Researcher: The target is a glyoxalase, with this sequence: MTPSIPGVDVLFVAGFGPIVTSLPASYALYVDTLKLPLKPVAEGSDYLVSDVMDGVKHFALWPLSQASESCFGQGSWPADLPEPQSWLEFEVADMAEATEALKVQGYALLVENRLEPWGQQVTRFLSPEGILIGVTYTPWLRD

The starting design is a 69-residue minibinder: GLSEEDRAIVRRMAVEAANRFGPFANRLLKLLERRDPEAEDSVIDILEPSAEYFPDRREEFEAVVARLR

Predicted complex (target, then binder):
Amino acid sequence: MTPSIPGVDVLFVAGFGPIVTSLPASYALYVDTLKLPLKPVAEGSDYLVSDVMDGVKHFALWPLSQASESCFGQGSWPADLPEPQSWLEFEVADMAEATEALKVQGYALLVENRLEPWGQQVTRFLSPEGILIGVTYTPWLRD
Amino acid sequence: GLSEEDRAIVRRMAVEAANRFGPFANRLLKLLERRDPEAEDSVIDILEPSAEYFPDRREEFEAVVARLR
């Protein structure tokens, strides 16, 4: 009998996109050239988002300063950590189980099963590729 | 339910946070496009725990939540 191996049960990709440090350069590519239907979340915001692109539930240009605020409570990404160039979130069945599995496997968690101010629970770490990975529980995506 | 006055307050909160917490603004502004009780409950569910991330706005957050309940 093969023992049950506790682990992460990924349900779907909750969202992904580039992490941006130069909005004008990123805007020229994603909006002007690729014509993606991205809009600032509010006038004057550097967070550009689309929730209407086929194939992705949430696509956003996430400013590095905002990702740093999410991970560390500060707008500056720590100099001793790789700067991520993209973010990618995997919705999971059970946040506590997924978080524990990631810790057992030795991933260095930047955020450990925290409720973000927008109502999503997240655990975040950097992938070997330098992607800011999240495992998430997102109430408005769970029917 | 959410009065139009409270909706304007929540919209302003979302807009003011949009350069610190883009996903927060996105979630709240999408909820404000809806008028059903589920969306209104979701606004409360987001605003109530968010106060700790905006300590200089805590009293305002709590006041809106109190009116919505």
């Amino acid at each position: 009998m093969t023992p049950s191996i506790p682990g992460v049960d990924v349900l779907f990709v909750a969202g992904f996109g580039p992490i941006v440090t130069s909005l004008p350069a990123s805007y020229a590519l994603y909006v002007d050239t690729l014509k993606l239907p991205l809009k600032p979340v509010a006038e004057g915001s550097d967070y550009l988002v689309s929730d209407v692109m086929d194939g992705v539930k949430h696509f956003a240009l996430w400013p590095l300063s905002q990702a740093s605020e999410s991970c560390f409570g500060q707008g500056s990404w720590p100099a001793d950590l790789p700067e991520p160039q993209s973010w990618l979130e995997f919705e999971v069945a059970d946040m506590a189980e997924a978080t524990e599995a990631l810790k057992v496997q030795g991933y260095a968690l930047l955020v450990e099963n925290r409720l973000e101010p927008w109502g999503q629970q997240v655990t975040r770490f950097l992938s070997p590729e330098g992607i800011l990975i999240g495992v998430t529980y997102t109430p408005w995506l769970r029917d | 339910g959410l009065s139009e006055e409270d909706r304007a307050i929540v919209r302003r909160m979302a807009v003011e946070a949009a350069n610190r917490f883009g996903p927060f603004a996105n979630r709240l502004l999408k909820l404000l496009e809806r008028r059903d009780p589920e969306a209104e409950d979701s606004v409360i569910d987001i605003l109530e725990p968010s106060a700790e991330y905006f300590p200089d706005r805590r009293e305002e957050f709590e006041a809106v939540v109190a009116r919505l309940r």

Where does it sit on the target?

Modeller: Its three helices cover a site that includes the target's V41, A42 and Y47, the polar D51, Q66 and E69, the stretch from L115 to W118, and W140. The structures are computed rather than measured, so every effect on binding is a prediction.

Researcher: The first trial is N26H, in the binder's second helix. N26 rests against the target's V41 and V49 and hydrogen-bonds to its D51. What happens?

Modeller: Predicted affinity increases, and this becomes the current lead. Histidine keeps those contacts and also reaches the target's H58. Its ring probably fills more space while still offering D51 a hydrogen bond donor.

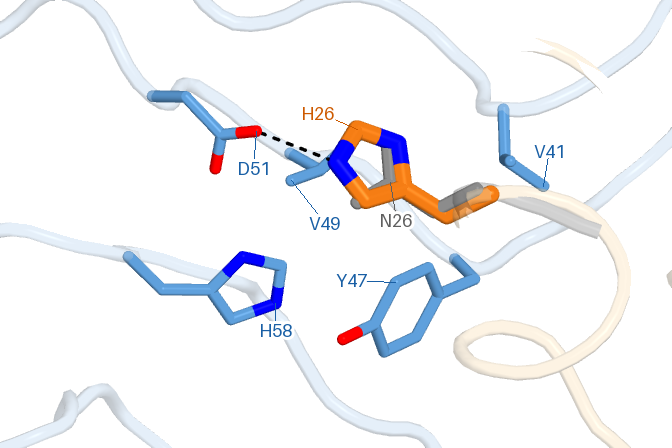
N26H beside V41, V49, D51 and H58, with the old side chain gray, the new one orange and target residues blue. Each close-up shows one of several predicted models, with close polar atoms joined by dashes; some don't hold up in repeat predictions, and the text doesn't count them.

Researcher: What about V15F/R27K? V15, in the first helix, touches the target's A42, and R27, in the second, lies against its W140.

Modeller: The pair comes out far behind in the prediction. F15 still meets A42, but K27 only grazes W140. Lysine may cover an indole ring less well than arginine's flat guanidinium does, though the bulk of F15 could also be responsible.

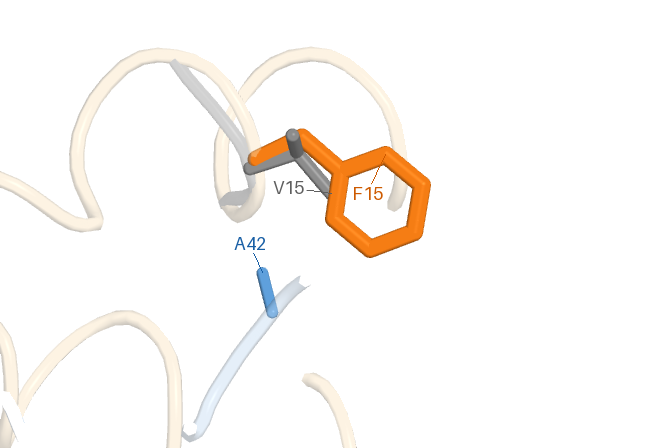
V15F beside the target's A42.

Researcher: H26N/Y53A takes away the histidine that meets the target's V41, V49, D51 and H58. It also trims Y53 in the third helix, which touches the target's P117 and hydrogen-bonds to its L115 backbone.

Modeller: The modelled interface deteriorates. N26 keeps only V41 and V49, and A53 only P117. Undoing the earlier gain could be explanation enough, so the cost of Y53A is unclear.

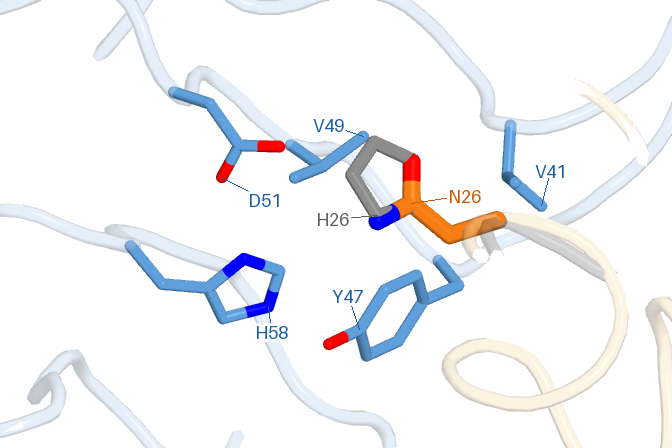
H26N among the target's V41, V49, D51 and H58.

Researcher: And F21Y/A25F/F54L? F21, in the loop between the first two helices, contacts the target's E69, P117 and W118. A25 touches its V41, while F54, also in a loop, has no lasting target contact.

Modeller: This is predicted to be very harmful, and the binder has no reliable placement. A phenyl ring may not fit where alanine sat against V41, but any of the three mutations could contribute.

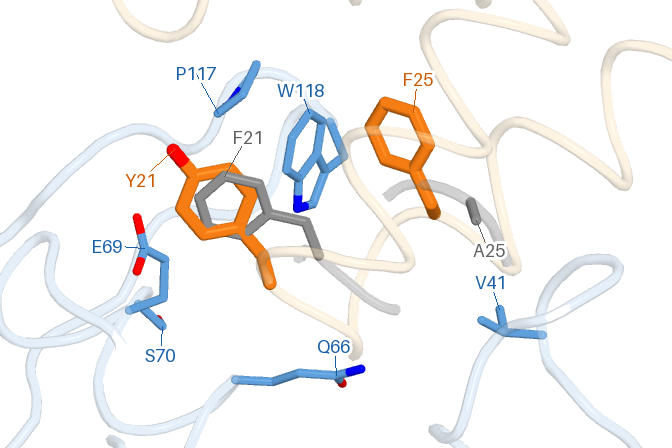
F21Y and A25F near the target's V41, E69, P117 and W118.

Researcher: Next is R20K/P23G/R27F. R20, in the first helix, forms a salt bridge with the target's E69. P23, in the second, nestles against its Y47 and W118, and R27 meets W140.

Modeller: Predicted affinity decreases. K20 touches E69 without the bridge and F27 stays on W140, but G23 only brushes its surroundings. The binder's F21 gains a backbone hydrogen bond to the target's W62, F24 trades the target's P117 for H58 and Q120, and A18 and A25 lose contacts. Removing the proline ring may let the binder shift.

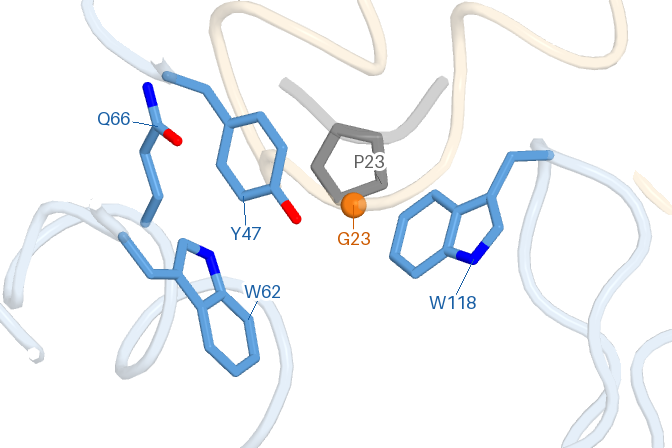
P23G near the target's Y47, W62 and W118.

Researcher: How does P23F/R27I/L29Q fare? It replaces the same proline and the arginine on W140, along with L29 in the second helix, which only skims the target's V41 and A42.

Modeller: It falls far behind in the prediction, with no dependable binding arrangement. Phenylalanine might crowd the space between Y47 and W118, although its effect cannot be separated from the others.

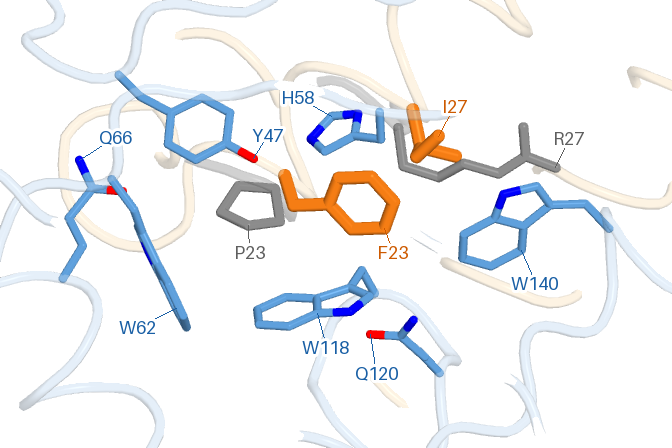
P23F and R27I near the target's Y47, W118 and W140.

Researcher: R20K/P49L changes the arginine bridging to E69 and a third-helix proline that touches the target's L115. What is the result?

Modeller: The modelled interface improves, making this the current lead. K20 contacts E69 without a salt bridge, while L49 reaches both L115 and P117 on the target. Broader nonpolar contact is a plausible reason, and leucine generally suits a helix better than proline, but neither mutation is tested alone.

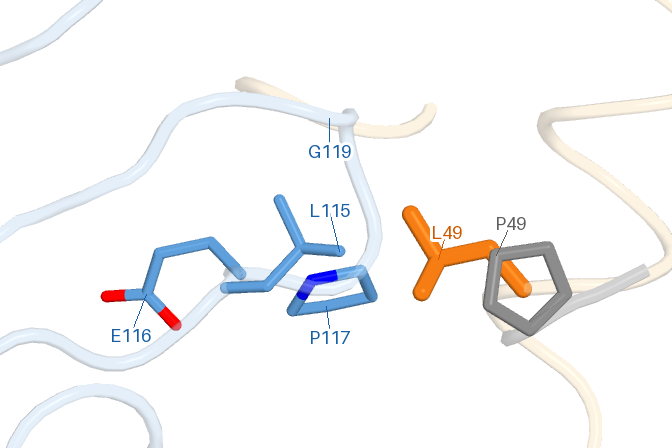
P49L beside the target's L115 and P117.

Researcher: Then R27Y/Y53M, replacing the arginine on W140 and the tyrosine that touches P117 and bonds to the L115 backbone?

Modeller: Predicted affinity decreases sharply, and the binder's position becomes uncertain. Methionine cannot supply tyrosine's hydrogen bond, and a rigid ring may fit poorly at 27, but there are no trustworthy contacts to tell which matters.

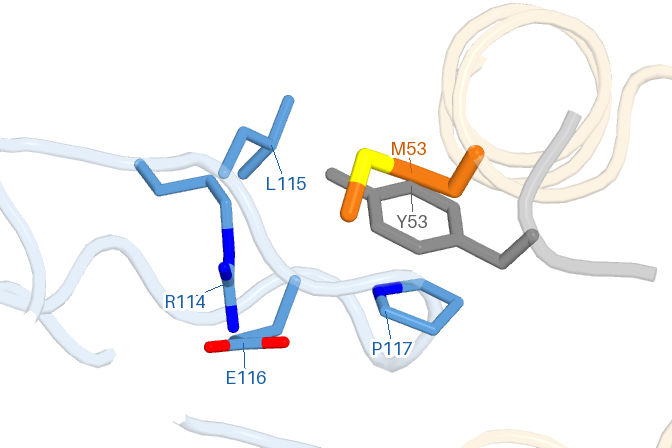
Y53M near the target's L115, E116 and P117.

Researcher: Consider P23K/R27F/L29V. In the current lead, P23 meets the target's Y47 and W118, R27 its W140, and L29 its V41.

Modeller: The combination is predicted to be very harmful, leaving no convincing complex. F27 could still contact W140 in the design with G23, so suspicion falls partly on a long, charged lysine replacing the compact proline.

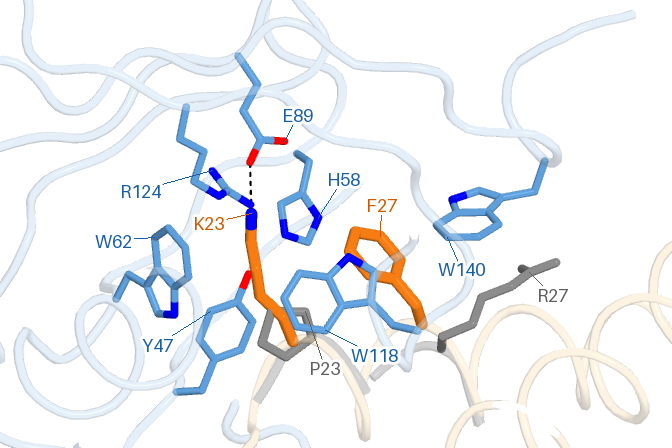
P23K and R27F near the target's Y47, W118 and W140.

Researcher: What does K20R/L29A do? K20 lies against the target's E69, and L29 against its V41.

Modeller: It comes out behind in the prediction. R20 restores the salt bridge and the binder's N19 gains a hydrogen bond to the target's G44 backbone. However, A29 has no stable contact, and Y53 loses its bond to L115. Alanine seems too short to reach V41, and the bridge apparently does not offset the losses.

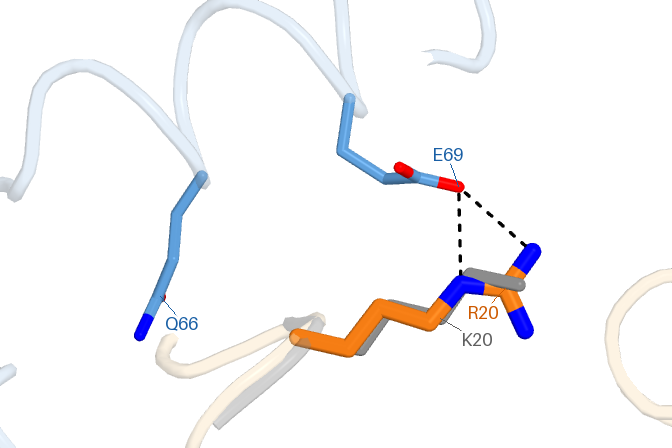
K20R beside the target's Q66 and E69.

Researcher: L29V/L49E changes two leucines, the first on the target's V41 and the second on its L115 and P117.

Modeller: The modelled interface deteriorates badly. V29 no longer holds V41, and E49 keeps L115 but loses P117. A shorter side chain at one position and a charge against nonpolar surface at the other could both hurt.

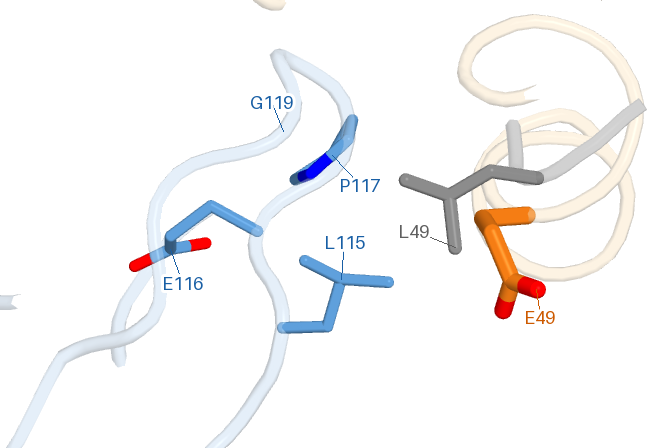
L49E near the target's L115, E116 and P117.

Researcher: What about V15D by itself, at the valine touching the target's A42?

Modeller: That mutation is predicted to be harmful. D15 hardly reaches A42, probably because a carboxylate is a poor partner for a methyl group. The binder's N19 gains contacts with the target's G44 and S45, and K20 bridges to E69, but these do not make up the difference.

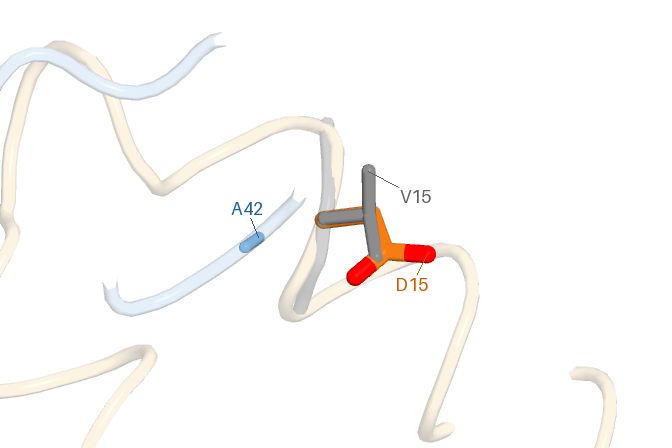
V15D next to the target's A42.

Researcher: P23Y/R27W/S50L replaces the proline against Y47 and W118, the arginine on W140, and a third-helix serine touching the target's P117. How does it do?

Modeller: Predicted affinity decreases steeply, and no binding position can be trusted. All three side chains grow, so crowding is plausible, though it cannot be assigned to one of them.

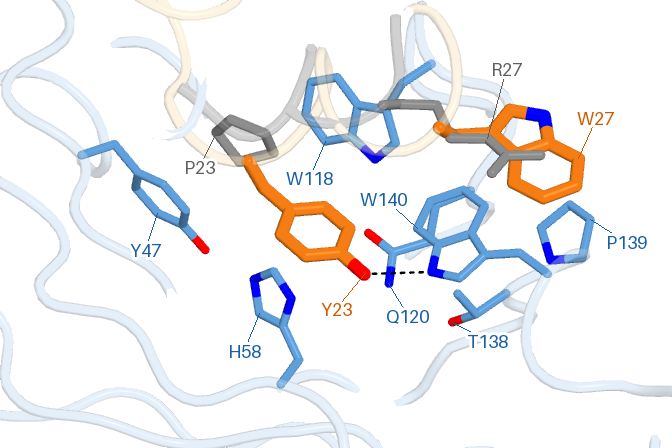
P23Y and R27W near the target's Y47, W118 and W140.

Researcher: And V15D/L29K/S50G? The old residues touch the target's A42, V41 and P117, respectively.

Modeller: This comes out ahead in the prediction and becomes the current lead. D15 now rests against A42, K29 hydrogen-bonds to the V41 backbone, and G50 has no persistent target contact. Since V15D alone is unfavorable, the gain likely comes from the other mutations or the combination. Lysine's long reach and terminal amine suit a backbone carbonyl, which makes K29 a reasonable candidate.

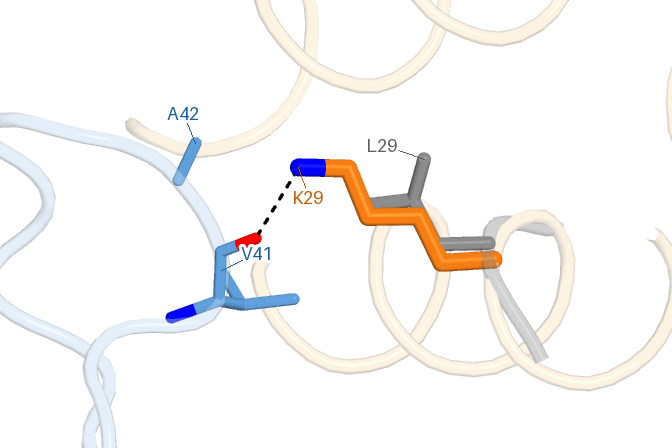
L29K beside the target's V41 and A42.

Researcher: Next comes K30E/Y53F. K30, in the second helix, now has only a glancing contact with the target's D51. Y53 meets its E116 and P117 and bonds to the L115 backbone.

Modeller: The pair is predicted to be harmless, with no real gain, so the current lead stays. E30 puts a negative charge near D51, and F53 keeps only P117. Both look unfavorable, which suggests these positions contribute little in this design.

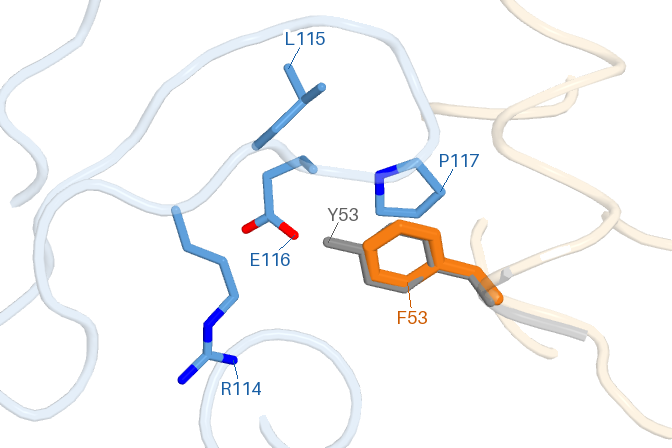
Y53F near the target's L115, E116 and P117.

Researcher: I46L/Y53A shortens that same tyrosine and changes I46, which meets the target's W118 from the third helix. What follows?

Modeller: Predicted affinity is about unchanged, and neither mutation is kept. L46 maintains the W118 contact, as a similar hydrophobic residue might, and A53 still touches P117. The tyrosine's ring and hydrogen bond both appear dispensable here.

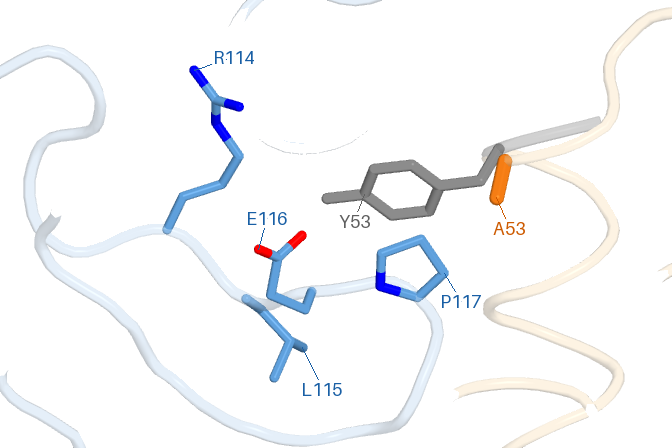
Y53A near the target's L115, E116 and P117.

Researcher: What of G22T? This glycine starts the second helix, and its backbone hydrogen-bonds to the target's Q66.

Modeller: The modelled interface deteriorates severely, and the binder no longer docks with any certainty. This single mutation isolates the position. Threonine's branched side chain probably obstructs the close approach to Q66 or strains a backbone shape that glycine allows.

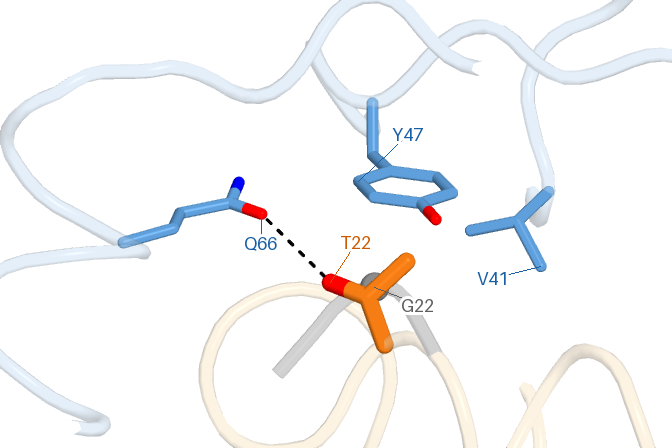
G22T near the target's V41, Y47 and Q66.

Researcher: How about F21H/R27N/L49V? F21 contacts the target's E69, P117 and W118, R27 its W140, and L49 its L115 and P117.

Modeller: It comes out far behind in the prediction. H21 keeps the same partners, N27 touches W140 and adds a hydrogen bond to the W118 backbone, and K30 gains a salt bridge with D51. V49 loses L115. These contacts hardly explain so large a drop, though less nonpolar coverage may play a part.

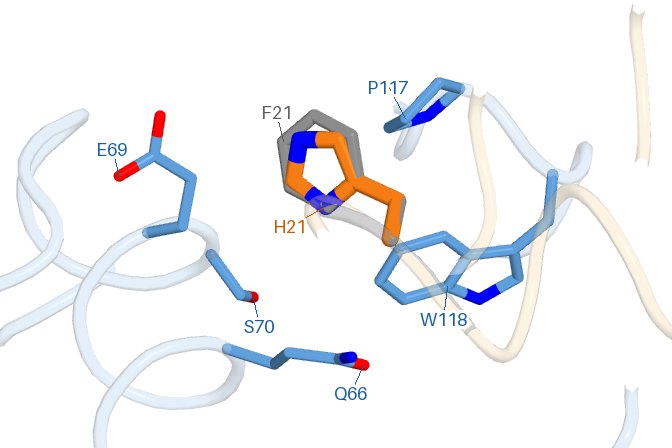
F21H near the target's E69, P117 and W118.

Researcher: Which design is best overall?

Modeller: The one carrying V15D/R20K/N26H/L29K/P49L/S50G. It is predicted to bind far better than the start, and its interface is modelled with confidence.

Its sequence is: GLSEEDRAIVRRMADEAANKFGPFAHRLKKLLERRDPEAEDSVIDILELGAEYFPDRREEFEAVVARLR

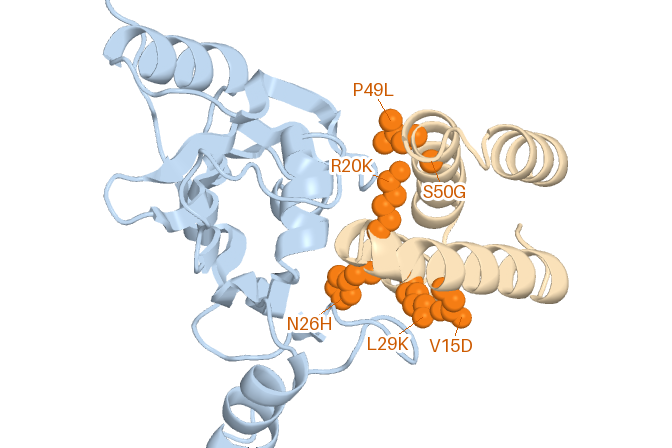
The final complex, with the target pale blue, the binder pale orange and side chains that differ from the start as orange spheres.

Researcher: So what does this target want from a binder?

Modeller: The predictions favor a close fit around the start of the binder's second helix. G22 and the backbones of A18 and N19 bond to the target's Q66, while F21, P23 and F24 gather around its W118. The clearest single results support glycine at 22 and histidine at 26, where a polar ring can both fill space and bond to D51.

With less certainty, they favor a small residue at 25 and a long one at 29, such as lysine, against the target's V41. They also favor arginine at 27 on W140, leucine at 49 across L115 and P117, and isoleucine or leucine at 46 on W118. Positions 30 and 53 look tolerant in the best design, and a salt bridge from 20 to E69 seems optional.

They argue against threonine at 22, aspartate at 15 on its own, short side chains at 29, and glutamate or valine at 49. Every design that replaces F21, P23 or R27 also falls behind, though always with other mutations present, so those residues are best kept without assuming that each is essential.